Q: The target is the acyl carrier protein MmaB from Mycobacterium marinum: MADPVRQRILLAVCDVLYIDETDLIDGDATDLRDLGLDSVRFVLLMKRLGVDRESELPSRLAENLSIEGWVSELSQSELESPT

The starting nanobody, numbered sequentially along its chain, is: QVQLQESGGGLVQAGGSLRLSCAASGRSFLFLAMGWYRQAPGKEREFVATIPPLGGTDYADSVKGRFTISRDNAKNTVYLQMNSLKPEDTAVYYCAALDLDRLRGSLRRESTYDYWGQGTQVTVSS

The two are predicted to dock like this:
Amino acid sequence: MADPVRQRILLAVCDVLYIDETDLIDGDATDLRDLGLDSVRFVLLMKRLGVDRESELPSRLAENLSIEGWVSELSQSELESPT
Amino acid sequence: QVQLQESGGGLVQAGGSLRLSCAASGRSFLFLAMGWYRQAPGKEREFVATIPPLGGTDYADSVKGRFTISRDNAKNTVYLQMNSLKPEDTAVYYCAALDLDRLRGSLRRESTYDYWGQGTQVTVSS
Repeated sequence: MADPVRQRILLAVCDVLYIDETDLIDGDATDLRDLGLDSVRFVLLMKRLGVDRESELPSRLAENLSIEGWVSELSQSELESPT
Repeated sequence: QVQLQESGGGLVQAGGSLRLSCAASGRSFLFLAMGWYRQAPGKEREFVATIPPLGGTDYADSVKGRFTISRDNAKNTVYLQMNSLKPEDTAVYYCAALDLDRLRGSLRRESTYDYWGQGTQVTVSS
């Protein structure tokens, strides 16, 4: 079953880094810096994913630069959607 | 708005070392490229080093191999480790920041940075 949060992250990452899923040699644990993630592309990804830049989320995402880490953080955020 | 406060300056003999710190206030530190500039008496402010959020540091030729810029994103702080100091390094050192959403030129250019600290004096005696 496809995880919609994972799919959104995967599509954004692949688009911004100009890669496809087969480039993830360690699967979701692949270090995105090995695939060309840098500071400018990180900012682009935060914008693409709708991450609130004033929250603690960017700091947490920067601590684990992988799809697995971002799925974990953004799945929790999506479940705690602001009201 | 980002507020920057430098510390760690002082008097040191040639060949010595100092570590400068710059504390940034605000939640957007992960969106800031941080830099160090210096201004010696009678001279224009010059680029020393820059560090974007995920790394990719850059240095002025005059400090390469002697100075190391680093950042601690959890503490909202950037550092400048200065080794093998020379009298020519005597200057007021300024911390600077740019929100990467507003990047419009080289990170080496003074005019690229929107936020500035008040500066800390470094004096290297011969």

A: Every structure and outcome here comes from computation, not from an assay.

Q: In the first trial, is the nanobody's D101S variant predicted to bind less or more avidly than its parent?

A: About equally avidly, by prediction. In CDR3, D101 forms salt bridges with target K47 and R53, whereas serine only grazes target V43 and R53. Those bridges seem dispensable. The starting design remains the parent, the best so far.

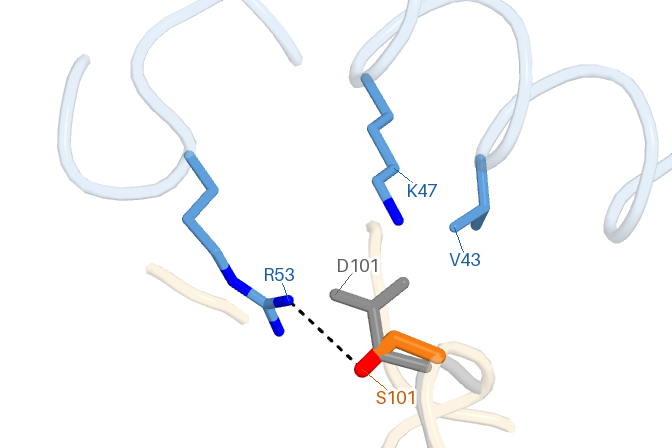
Binder edit D101S is shown with the old side chain gray, the new one orange, and target V43, K47 and R53 blue. The close-ups each come from a single predicted structure, whose polar contacts are dashed; only those that persist from model to model count as bonds in the text.

Q: Does L32Y with P52G represent an improvement in binding?

A: Yes, a predicted improvement, and both edits enter the parent. In CDR1, Y32 brushes target R53, where leucine had no steady contact. In CDR2, glycine grazes target S39 just as proline did. Elsewhere, binder S28 gains a hydrogen bond to the target's R53 backbone, and binder L30 reaches target F42. The loops may settle differently, but neither edit can be credited alone.

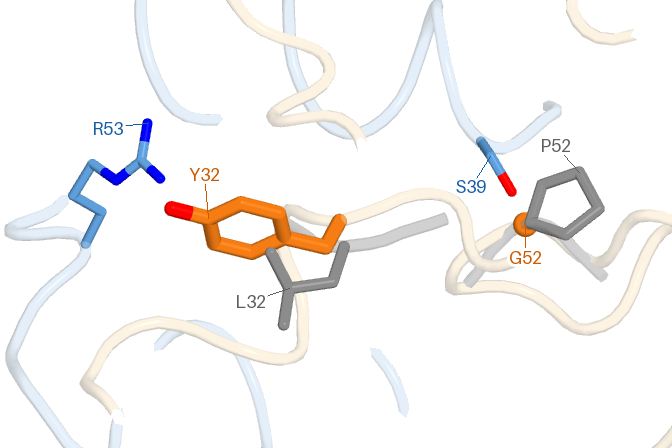
Binder edits L32Y and P52G are shown with target S39 and R53.

Q: Does S28N with L54I reduce the binder's affinity?

A: Yes, it reduces predicted affinity, so the parent stays. In CDR1, N28 loses serine's hydrogen bond to the target's R53 backbone, while I54 in CDR2 keeps all of leucine's contacts. Binder R27 and L30 also lose target E54 and A62, respectively, though binder D101 regains its bridge to target K47. The losses cluster in CDR1, which casts suspicion on S28N without isolating it.

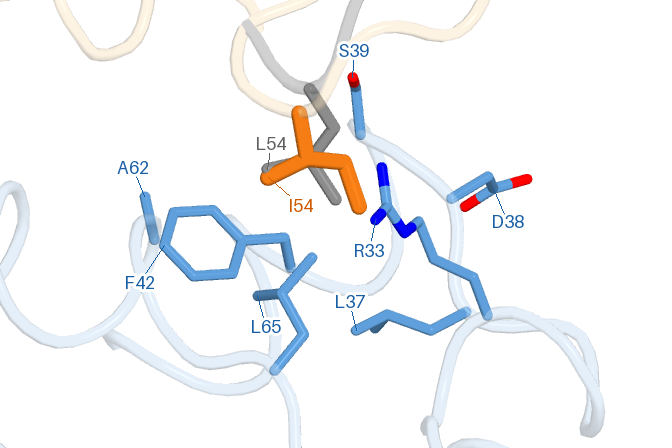
Binder edit L54I is shown with target residues including L37, D38, S39, F42 and L65.

Q: Does F31L with L54Y enhance binding?

A: No, it greatly reduces predicted binding. In the parent, F31 in CDR1 lies against target V43, M46, R53 and P58, and L54 against target L37, D38, S39, F42 and L65. The variant cannot be placed reliably on the target. Leucine may underfill the first site, or tyrosine crowd the second.

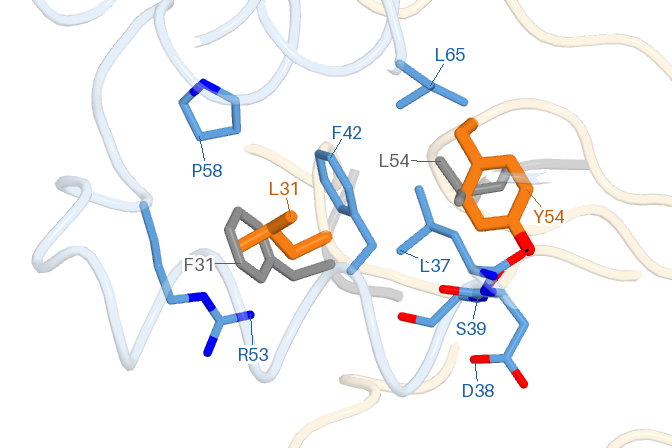
Binder edits F31L and L54Y are shown with target residues including L37, F42, R53 and P58.

Q: In which direction does S28T with L103A shift affinity?

A: Downward; predicted affinity drops. T28 rests against target R53 but lacks serine's hydrogen bond to its backbone. In CDR3, A103 gives up leucine's faint contact with target V40. Either loss could matter.

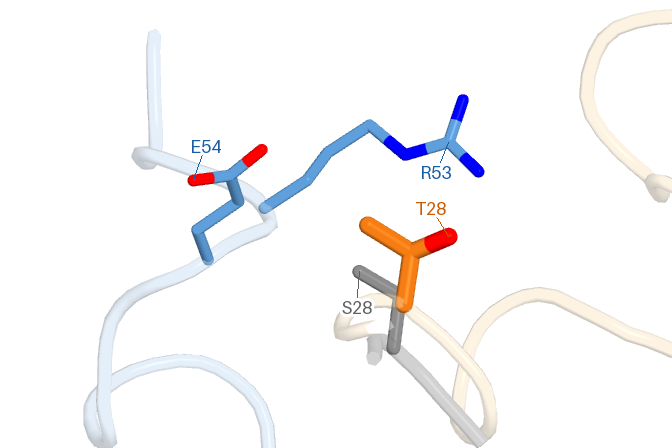
Binder edit S28T is shown with target R53 and E54.

Q: Would G52E with D101N make a stronger or a weaker candidate?

A: Neither; it is predicted to be about equivalent, and the parent stays. E52 hydrogen-bonds to target S39, which glycine only grazed. N101 trades the salt bridge with target R53 for light contact with target V43 and R53, and binder L54 loses target L65. Gains and losses may cancel, or each may matter little.

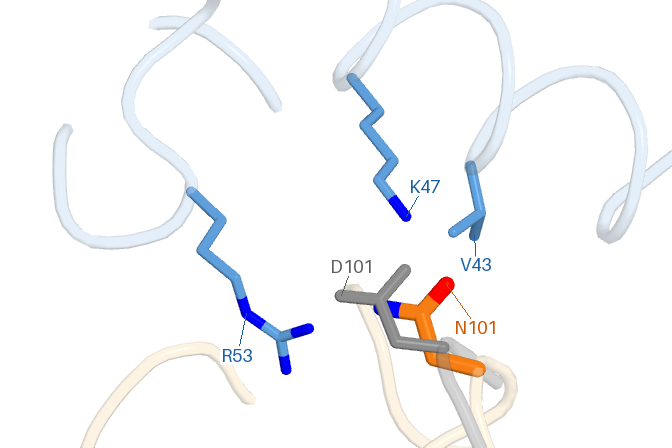
Binder edit D101N is shown with target V43, K47 and R53.

Q: Does the variant with L30K and L100Y bind less or more avidly than the parent?

A: Far less avidly, by prediction, with no dependable bound arrangement. The parent's L30, in CDR1, sits against target F42, P58 and A62, and its L100, in CDR3, against target S39 and V43. Lysine would bring charge to a nonpolar patch, and tyrosine may be too bulky, but their effects cannot be separated.

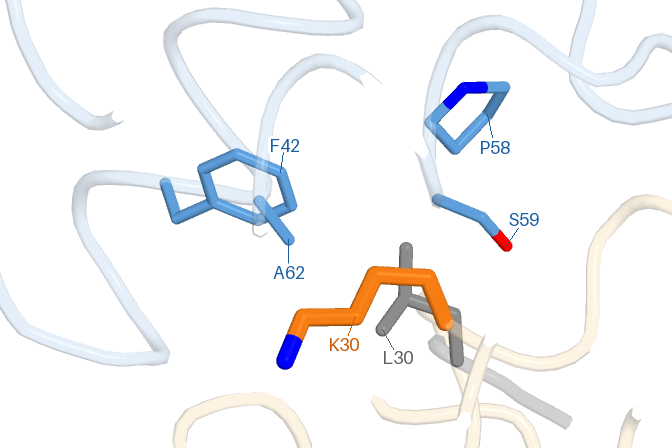
Binder edit L30K is shown with target F42, P58, S59 and A62.

Q: Is P53L with L100D an improvement?

A: No, a large predicted regression. In the parent, P53 in CDR2 and L100 both meet target S39, and L100 also covers target V43. The variant's placement is too uncertain to give contacts. Burying aspartate against valine is plausibly costly, though P53L may contribute.

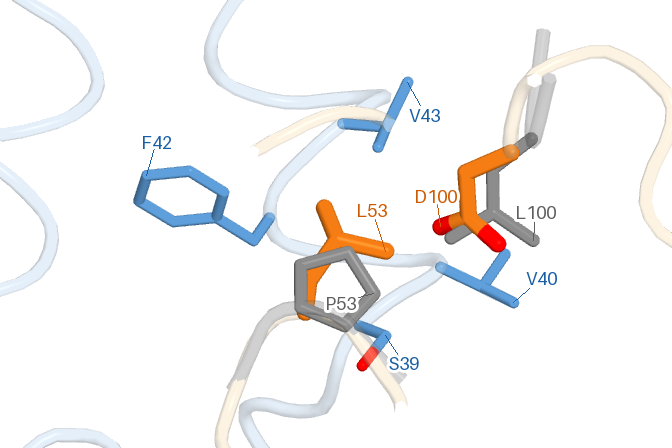
Binder edits P53L and L100D are shown with target S39, V40, F42 and V43.

Q: Does S28N with D101S reduce affinity?

A: Yes, it reduces computed affinity. N28 leans on target R53 and hydrogen-bonds to target E54, but serine's bond to the R53 backbone is gone. S101 gives up the bridge to target R53, and binder R27 loses target E54. Since D101S alone is neutral in the starting design, S28N is the likelier cause.

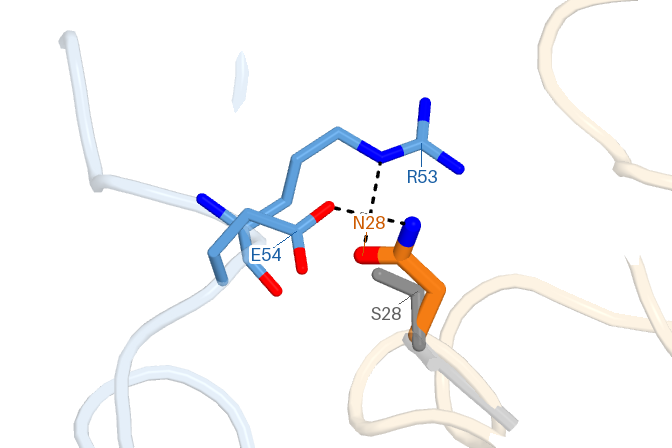
Binder edit S28N is shown with target R53 and E54.

Q: Does P53L alone enhance binding?

A: No, it reduces modelled binding. Leucine keeps proline's contact with target S39, adds a backbone hydrogen bond there and reaches target F42. Meanwhile, binder L30 exchanges target F42 and A62 for S59. Proline's compact, rigid ring may support a better overall fit.

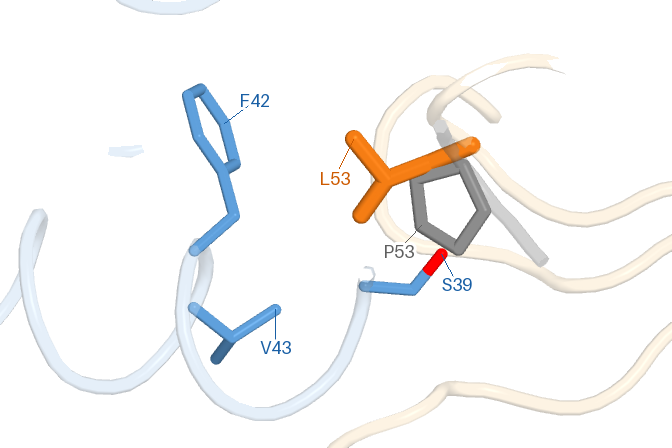
Binder edit P53L is shown with target S39, F42 and V43.

Q: Which way does P53Y with L100T shift affinity?

A: Sharply downward, in the prediction, and no reliable complex emerges. Both original residues lie against target S39, with L100 also on target V43. Tyrosine may crowd that surface, while the shorter, more polar threonine may cover it poorly.

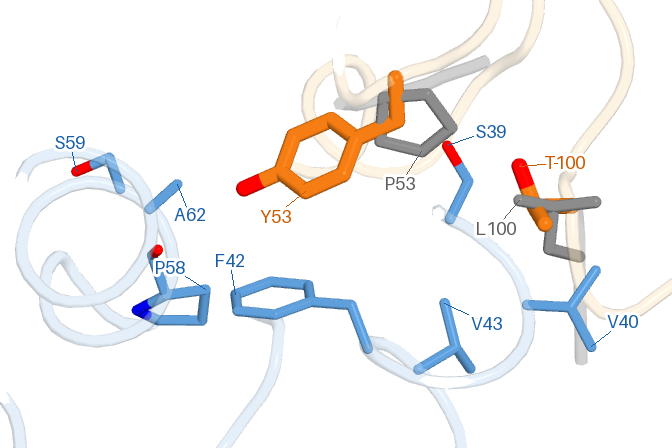
Binder edits P53Y and L100T are shown with target residues including S39, V40, F42 and V43.

Q: Would L30Q make a stronger or a weaker candidate?

A: Much weaker, according to the prediction. Leucine contacts target F42, P58 and A62, whereas glutamine contacts P58 and S59. This single edit suggests that a polar amide suits the largely nonpolar patch poorly.

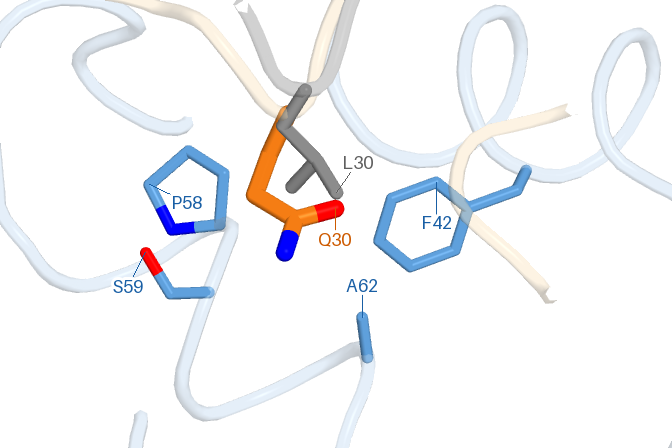
Binder edit L30Q is shown with target F42, P58, S59 and A62.

Q: With R27K and S28H, does the nanobody bind less or more avidly?

A: Less avidly, as modelled. In CDR1, K27 forms a salt bridge with target E54, which arginine simply rested against. H28 keeps the hydrogen bond to the target's R53 backbone, presses against target R53 and E54, and hydrogen-bonds to the latter. These added contacts do not explain the decline.

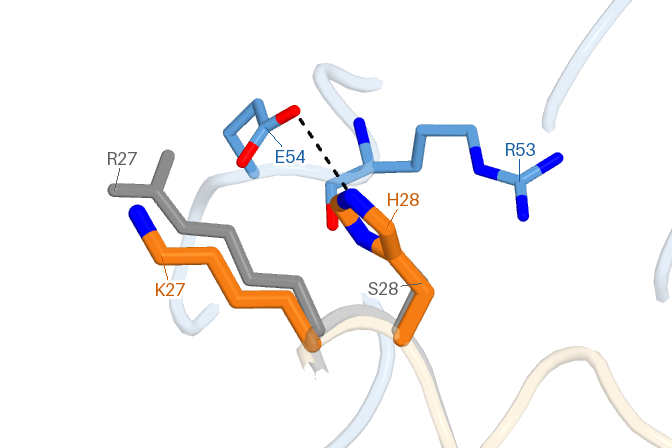
Binder edits R27K and S28H are shown with target R53 and E54.

Q: Does L30T with D99E represent an improvement?

A: No, a large predicted regression, with no trustworthy placement on the target. Threonine may be too short and polar to replace leucine against target F42, P58 and A62. In CDR3, glutamate keeps the charge of D99, but its extra length may disturb the salt bridge with target R53.

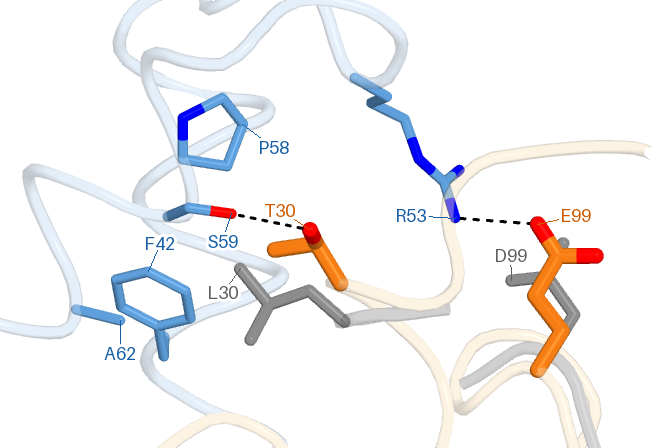
Binder edits L30T and D99E are shown with target F42, R53, P58, S59 and A62.

Q: Does D101S with R102L reduce affinity?

A: No, it raises predicted affinity, and both edits join the parent. S101 rests against target K47 instead of bridging to target R53. Binder position 102 has no steady target contact before or after. Binder R27 gains a hydrogen bond to the target's E54 backbone, and binder L30 exchanges target F42 and A62 for S59. Removing arginine might ease repulsion from target K47 and R53 or reshape CDR3, but R102L is not isolated.

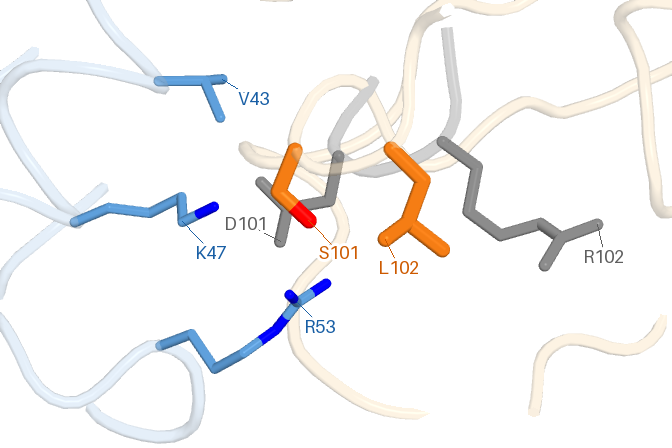
Binder edits D101S and R102L are shown with target V43, K47 and R53.

Q: Does L30M enhance binding?

A: Yes, it enhances predicted binding and is carried forward. Methionine meets target P58 and S59, just as leucine does in the parent, so the contacts alone do not explain the gain. Its flexible, nonpolar chain may fit more snugly. Glutamine reaches the same residues and fares badly, suggesting that hydrophobicity matters.

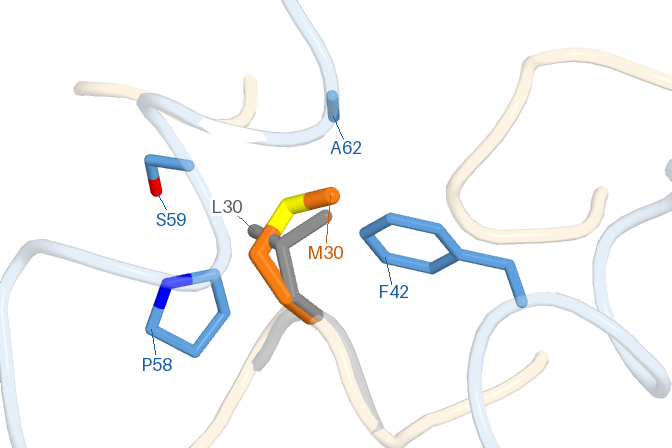
Binder edit L30M is shown with target F42, P58, S59 and A62.

Q: Which design is best overall?

A: The one carrying L30M, L32Y, P52G, D101S and R102L, which has a confidently modelled interface and is predicted to bind far better than the start: QVQLQESGGGLVQAGGSLRLSCAASGRSFMFYAMGWYRQAPGKEREFVATIGPLGGTDYADSVKGRFTISRDNAKNTVYLQMNSLKPEDTAVYYCAALDLSLLRGSLRRESTYDYWGQGTQVTVSS

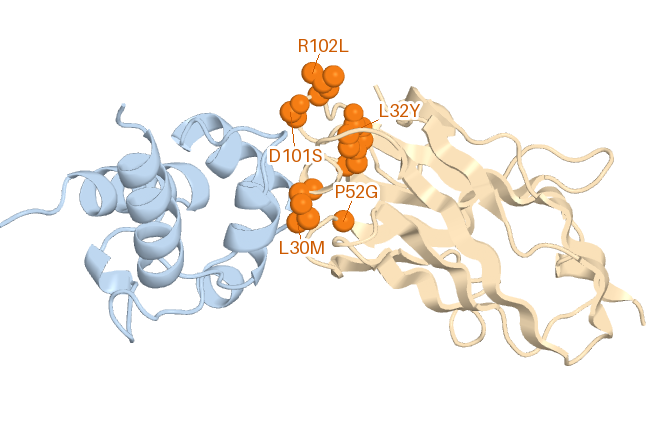
The final complex is shown with the target pale blue, the binder pale orange, and side chains that differ from the start as orange spheres.

Q: What does this target want from a binder?

A: The predictions favor a nonpolar core: binder M30 on target P58 and S59, binder F31 on target V43, M46, R53 and P58, and binder P53, L54 and L100 around target S39. At the polar edge, they favor serine at binder position 28, bonded to the target's R53 backbone, and the best design has salt bridges from binder R27 and D99 to target E54 and R53, respectively. Binder Y32 with G52, and S101 with L102, help as pairs, and position 101 needs no charge.

They disfavor polar or charged residues at binder position 30, bulkier ones at 53, and larger ones at 28, even when contacts are added. Keeping binder F31, L54, D99 and L100 also looks prudent, though the evidence there, as at 27 and 28, comes only from paired edits.